# Interface mutations in an antibody Fv designed against glutaredoxin

Glutaredoxin target: MAMTKTKELVSSNAVVVFSKTYCPYCTSVKKLLDQLGAKYKVVELDTESDGSEIQTALAEWTGQRTVPNVFIGGKHIGGCDSTTAKHSQGQLVPLLTEAGAV

Starting Fv: VH: EVQLVQSGAEVKKPGSSVKVSCKASGGIFSNLLISWVRQAPGQGLEWMGGILTMFGITNYAQKFQGRVTITADESTSTAYMELSSLRSEDTAVYYCARHLDDDYVLASWGQGTLVTVSS VL: NFMLTQPHSVSESPGKTVTISCTRSSGSIGSNYIYWYQQRPGSAPTTVIYRENKRPSGVPDRFSGSIDSSSNSASLTISGLKTEDEADYYCQSYEDSRQRTVFGGGTKLTVL

The site comprised the target loop and helix from Lys20 to Gln35, the loop from Gly63 to Val67 with nearby Gln55, and the stretch from Gly79 to Ser88, where another helix begins. Residues are numbered sequentially along each chain, without an antibody numbering scheme.

All structures and effects on binding were computed, and none was measured experimentally. Each step mutated the current lead, meaning the best design up to that point, and was compared with it.

## Heavy-chain loops against the target helices

Step 1 combined heavy-chain I57L + D102H. Ile57 had rested on target Thr27 and Ser28, while Asp102 had lain along target Gly79 to Asp81, hydrogen-bonding to the backbone. The prediction for the pair was that binding went down. The complex could not be modelled reliably, and the loss could not be assigned to either mutation.

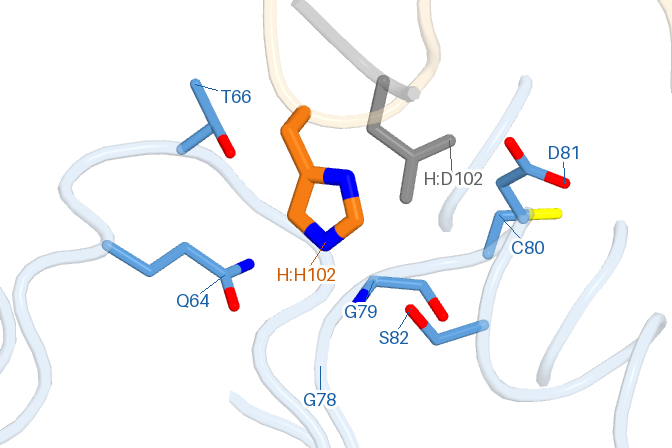
Heavy-chain D102H, with the old side chain in gray, the new one in orange and target residues, including Gly79 to Ser82, in blue. The close-ups each come from a single predicted structure, whose polar contacts are dashed; the text goes by what most predictions agree on, which may be fewer bonds.

Step 2 made heavy-chain H99E, replacing a histidine that only grazed target Tyr25. With H99E, the Fv was predicted to rank above the starting design, and it became the current lead. Glutamate also just grazed Tyr25, but hydrogen bonds appeared from heavy-chain Asn31 to target Ser88 and from heavy-chain Asp102 to target Thr66 and Ser82. Although Asp102 lost its packing on target Cys80, the loops may have settled better overall.

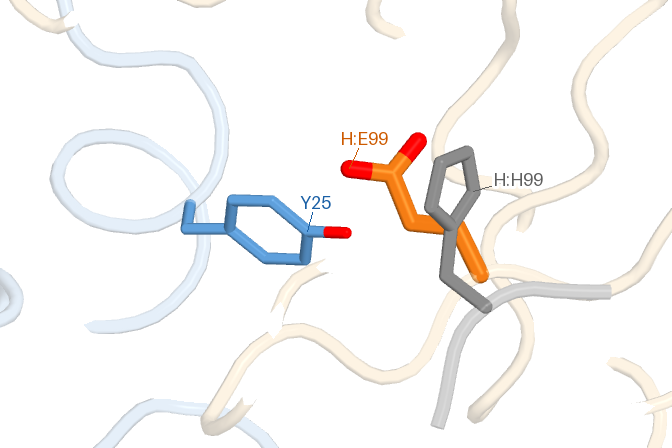
Heavy-chain H99E beside target Tyr25.

Step 3 paired heavy-chain L52Y + D102G. Leu52 had leaned on target Tyr25, and Asp102 had hydrogen-bonded to target Thr66, Gly79 and Ser82. As long as both mutations were included, the Fv was expected to underperform the current lead by a wide margin. No dependable pose emerged. Crowding by tyrosine or the flexibility and missing side chain of glycine could each have contributed.

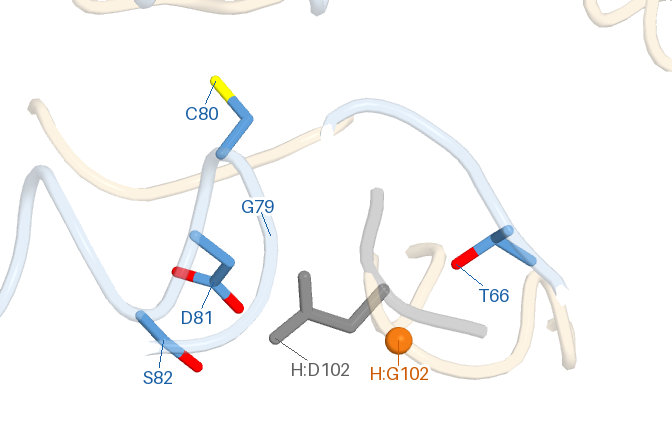
Heavy-chain D102G with target Thr66 and Gly79 to Ser82.

Step 4 introduced heavy-chain N31F, where asparagine had touched target Thr84 and hydrogen-bonded to target Ser88. The computed call was that binding fell sharply. The placement of the Fv was uncertain, but phenylalanine cannot form that side-chain hydrogen bond and may have been too bulky for this helix surface.

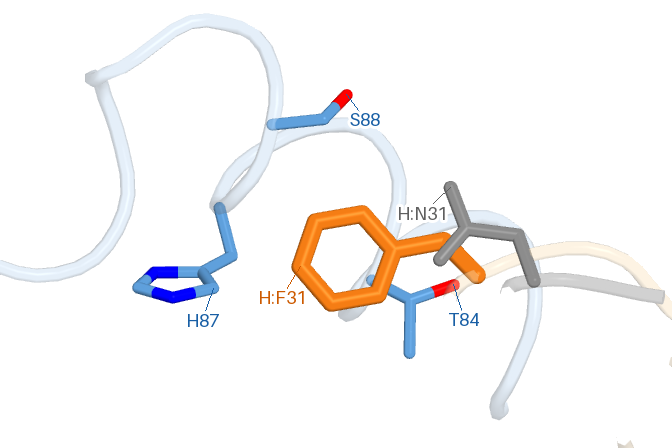
Heavy-chain N31F near target Thr84, His87 and Ser88.

Step 5 combined heavy-chain D102Y + Y104L. Asp102 had bonded to target Thr66, Gly79 and Ser82, and Tyr104 had contacted target Tyr25 and Thr66 while hydrogen-bonding to the Val67 backbone. With this pair, the Fv was predicted to rank alongside the current lead, which was retained. Tyr102 lay against target Gln64, Leu104 kept the Tyr25 contact, and heavy-chain Asp101 lost a backbone hydrogen bond to target Asp81. New packing may have offset the lost bonds, though the contacts did not fully explain the tie.

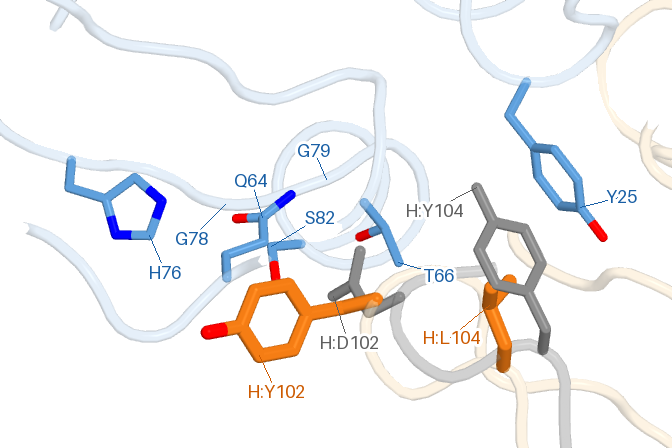
Heavy-chain D102Y + Y104L among target residues including Tyr25, Gln64 and Thr66.

## The two CDR3 loops and neighboring CDR-H2

Step 6 made light-chain D96W. Asp96 had formed a salt bridge with target Lys20 and, through its backbone, a hydrogen bond with target Tyr22. Carrying tryptophan, the Fv was expected to fall far short of the current lead. Modelling gave no trustworthy arrangement, plausibly because a large neutral ring had replaced the lysine's charge partner.

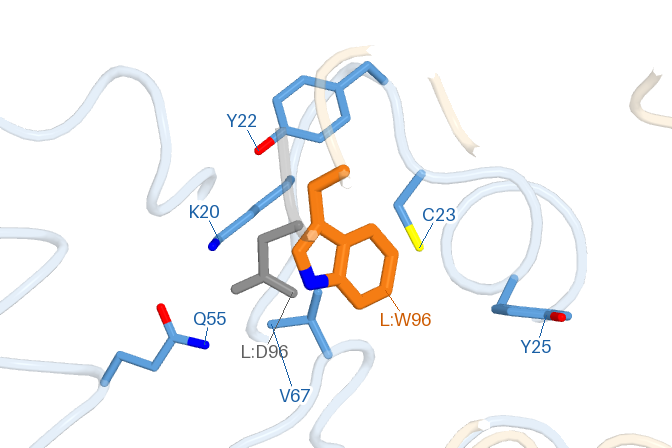
Light-chain D96W with target residues including Lys20, Tyr22 and Gln55.

Step 7 paired heavy-chain L52N + D102N, altering the leucine on target Tyr25 and the aspartate bonded to target Thr66, Gly79 and Ser82. The prediction was that binding declined. New contacts could not be assigned with confidence. Asparagine is more polar than leucine and lacks the charge of aspartate, and either difference might have mattered.

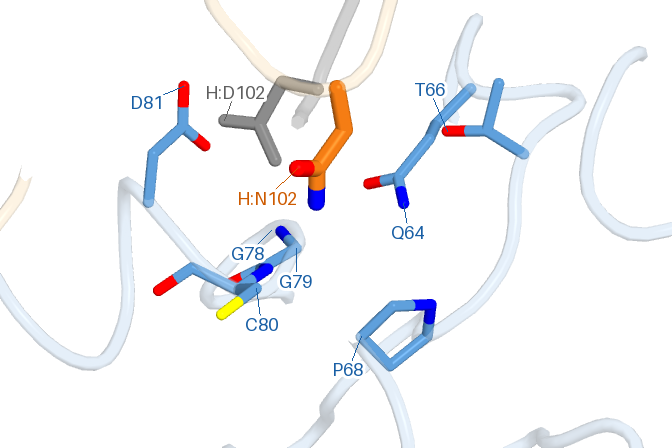
Heavy-chain D102N near target residues including Thr66 and Gly78 to Asp81.

Step 8 introduced heavy-chain E99Y at the glutamate that lightly brushed target Tyr25. With E99Y, the Fv ranked far below the current lead in predicted binding. It had no well-defined pose. Since glutamate had also outranked histidine, this position seemed to prefer a flexible acidic side chain to a ring.

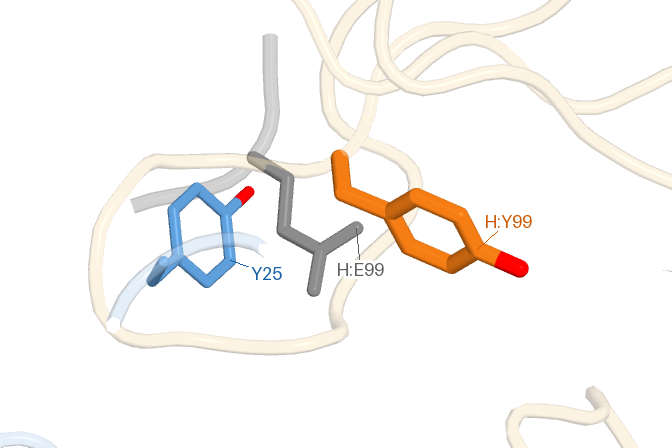
Heavy-chain E99Y beside target Tyr25.

Step 9 made light-chain D96F, replacing the aspartate that engaged target Lys20 and Tyr22. As long as phenylalanine was present, the Fv was expected to trail the current lead badly. The binding geometry was unresolved. As with tryptophan, the likely cost was the lost salt bridge, the added aromatic bulk, or both.

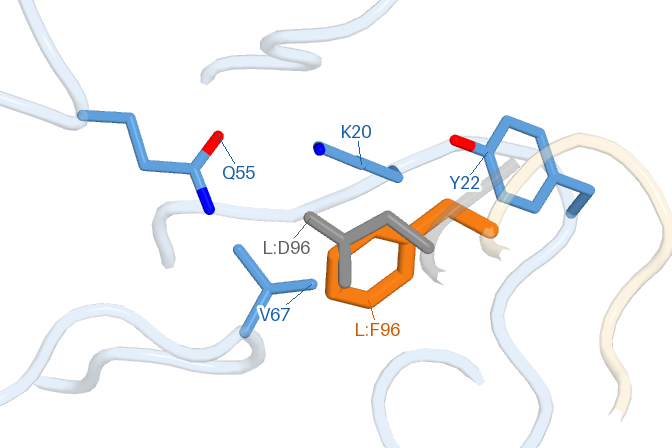
Light-chain D96F with target Lys20, Tyr22, Gln55 and Val67.

Step 10 combined heavy-chain D101S + light-chain D96E. Asp101 had contacted target Tyr25, Cys80 and Asp81, hydrogen-bonding to the last but also bringing two negative charges together. Asp96 had paired with target Lys20 and bonded to target Tyr22. The computed call was that binding rose markedly, and both mutations entered the current lead.

Ser101 kept the backbone-mediated bonds and added a hydrogen bond to target Asp81, while Glu96 kept the salt bridge but not the Tyr22 bond. Heavy-chain Asp102 also gained bonds to the backbone of target Asp81 and Ser82. Relief of charge repulsion was a plausible cause, but neither mutation was tested alone.

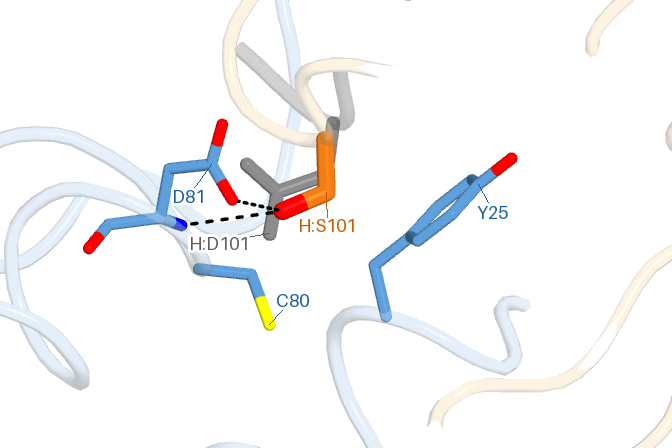
Heavy-chain D101S with target Tyr25, Cys80 and Asp81.

Step 11 introduced heavy-chain F55Y, where phenylalanine had nestled against target Lys31, Leu32 and Gln35. With F55Y, the Fv was predicted to rank far below the current lead. Tyrosine hydrogen-bonded to Gln35 and touched target Ser28 and Lys31, but left Leu32. Heavy-chain Asn59 also lost contact with target Pro24, as did light-chain Tyr94 with target Tyr25. Accommodating the hydroxyl probably cost more in hydrophobic packing than the new bond returned.

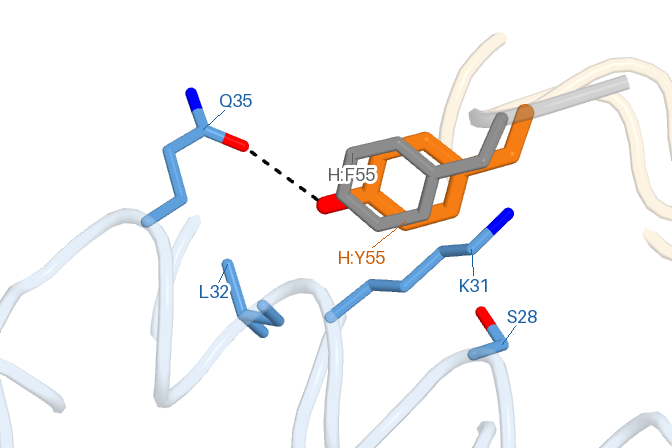
Heavy-chain F55Y against target Ser28, Lys31, Leu32 and Gln35.

Step 12 made heavy-chain D102K. Asp102 had bonded to target Thr66, Ser82 and the backbone from Gly79 to Ser82, despite the nearby negative charge of target Asp81. Carrying lysine, the Fv was expected to underperform the current lead severely. Lys102 kept its backbone bond to Thr66 but lay against target Gln64, abandoning the other bonds. Exposed backbone NH groups at the start of a helix suit a carboxylate, and lysine apparently offered nothing to compensate for that interaction.

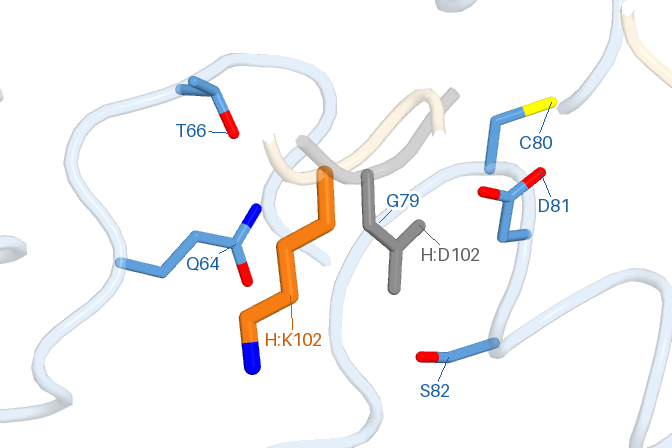
Heavy-chain D102K with target Gln64, Thr66 and Gly79 to Ser82.

## The rim and the surroundings of target Tyr25

Step 13 introduced light-chain R51K at a CDR-L2 arginine that scarcely reached target Gly63. The prediction was that binding went up, and the mutation was carried forward. Lysine made no persistent contact with the target, so the contacts did not explain the gain.

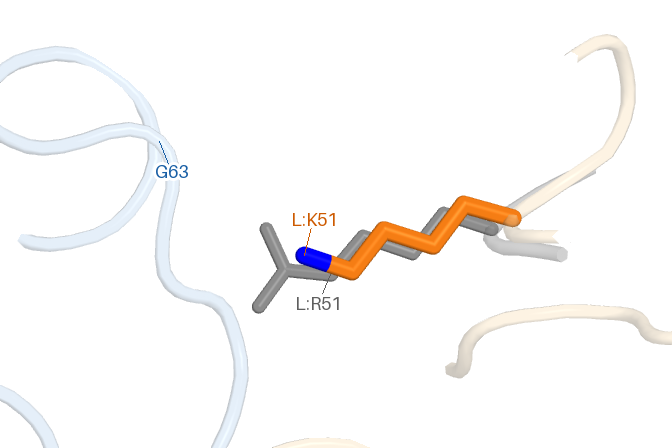
Light-chain R51K near target Gly63.

Step 14 made heavy-chain N31K, replacing the asparagine that met target Thr84 and Ser88. With N31K, the Fv ranked far below the current lead in predicted binding. Yet lysine still hydrogen-bonded to Ser88 and spread over target Thr84, Ala85 and Ser88. These contacts did not account for the loss, although the results for lysine and phenylalanine together suggested a preference for a compact side chain.

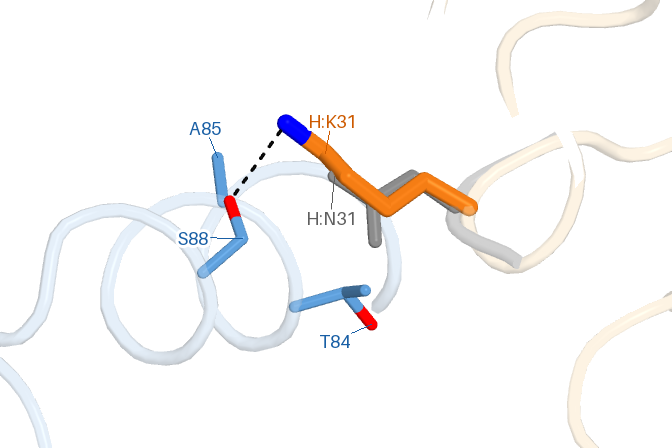
Heavy-chain N31K along target Thr84, Ala85 and Ser88.

Step 15 introduced light-chain R100P at a CDR-L3 arginine with no lasting target contact. As long as proline was included, the Fv was expected to outbind the current lead by a large margin, and it took over that role. Pro100 packed against target Tyr25, as heavy-chain Glu99 now did. Light-chain Tyr94 shifted from Tyr25 to target Thr66, and light-chain Glu96 added packing on target Lys20.

Contacts were lost between heavy-chain Ile57 and target Pro24, and between light-chain Gln99 and target Tyr22. Proline may have outweighed these losses by stiffening the loop and giving the Tyr25 ring a nonpolar neighbor.

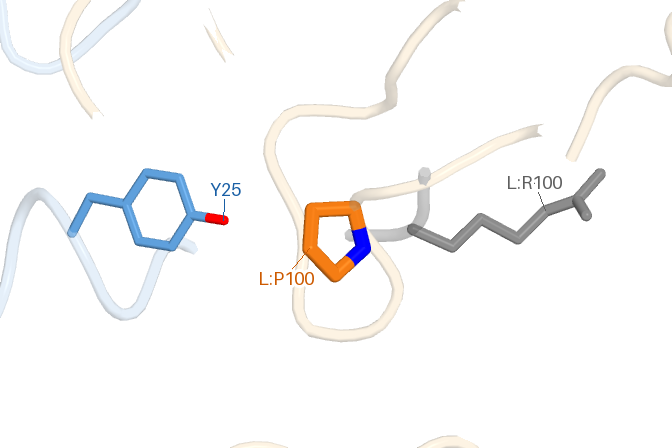
Light-chain R100P beside target Tyr25.

Step 16 tested heavy-chain I57L alone, at the isoleucine resting on target Thr27 and Ser28. The computed call was that binding stayed about flat, and the mutation was not kept. Leucine preserved both contacts and also reached target Lys31. This tolerance suggested that D102H had caused the loss in step 1, although the background had since changed.

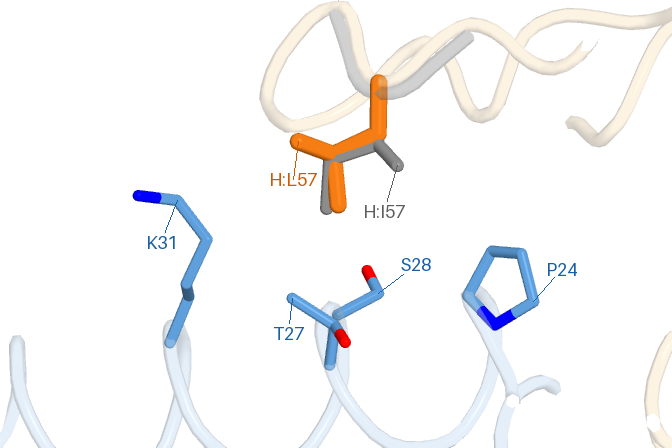
Heavy-chain I57L with target Pro24, Thr27, Ser28 and Lys31.

Step 17 made heavy-chain V105L at a CDR-H3 valine without stable target contact. With V105L, the Fv was predicted to rank alongside the current lead, which stayed in place. Leucine likewise did not engage the target, probably explaining why this conservative change mattered little.

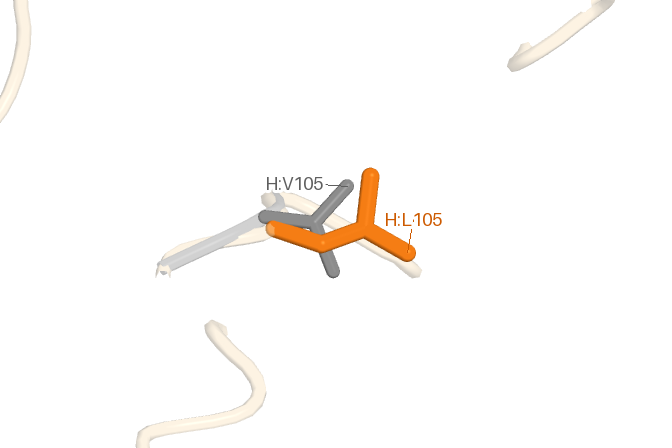
Heavy-chain V105L, with no target residue near enough to be drawn.

## The interface as a whole

The best design was the one from step 15, which was predicted to bind far better than the starting Fv. It carried heavy-chain H99E + D101S and light-chain R51K + D96E + R100P, and its interface was modelled with confidence.

Final Fv: VH: EVQLVQSGAEVKKPGSSVKVSCKASGGIFSNLLISWVRQAPGQGLEWMGGILTMFGITNYAQKFQGRVTITADESTSTAYMELSSLRSEDTAVYYCARELSDDYVLASWGQGTLVTVSS VL: NFMLTQPHSVSESPGKTVTISCTRSSGSIGSNYIYWYQQRPGSAPTTVIYKENKRPSGVPDRFSGSIDSSSNSASLTISGLKTEDEADYYCQSYEESRQPTVFGGGTKLTVL

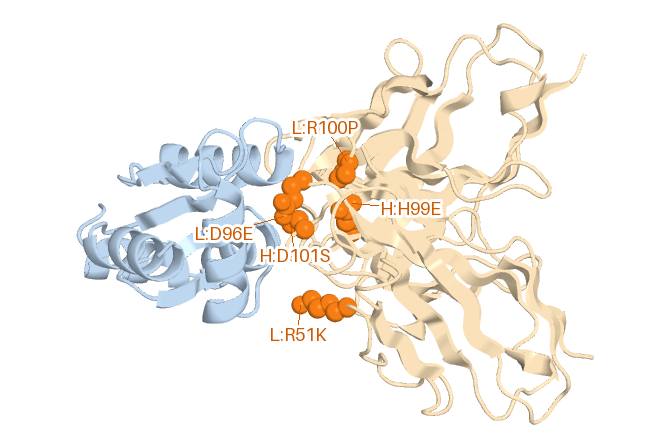
The final complex, with the target in pale blue, the Fv in pale orange and side chains differing from the start as orange spheres.

The predictions favored a binder that surrounded target Tyr25, here with heavy-chain Leu33, Leu52, Glu99, Ser101 and Tyr104 and light-chain Pro100. Farther along that helix they favored nonpolar packing, with phenylalanine at heavy-chain 55 and either isoleucine or leucine at heavy-chain 57.

At the start of the target's Cys80 helix, the preferred combination was a small neutral hydrogen-bonding residue at heavy-chain 101 and a backbone-binding aspartate at 102, although D102Y + Y104L was tolerated in an earlier lead. A compact asparagine at heavy-chain 31 suited target Thr84 and Ser88. Target Lys20 was best matched by an acid at light-chain 96, while light-chain Tyr33 and Glu52, neither of which was varied, held target Arg65.

The predictions disfavored aromatic rings at heavy-chain 31 and 99 or light-chain 96, lysine at heavy-chain 31 or 102, and an added hydroxyl at heavy-chain 55, even when the replacement made new contacts.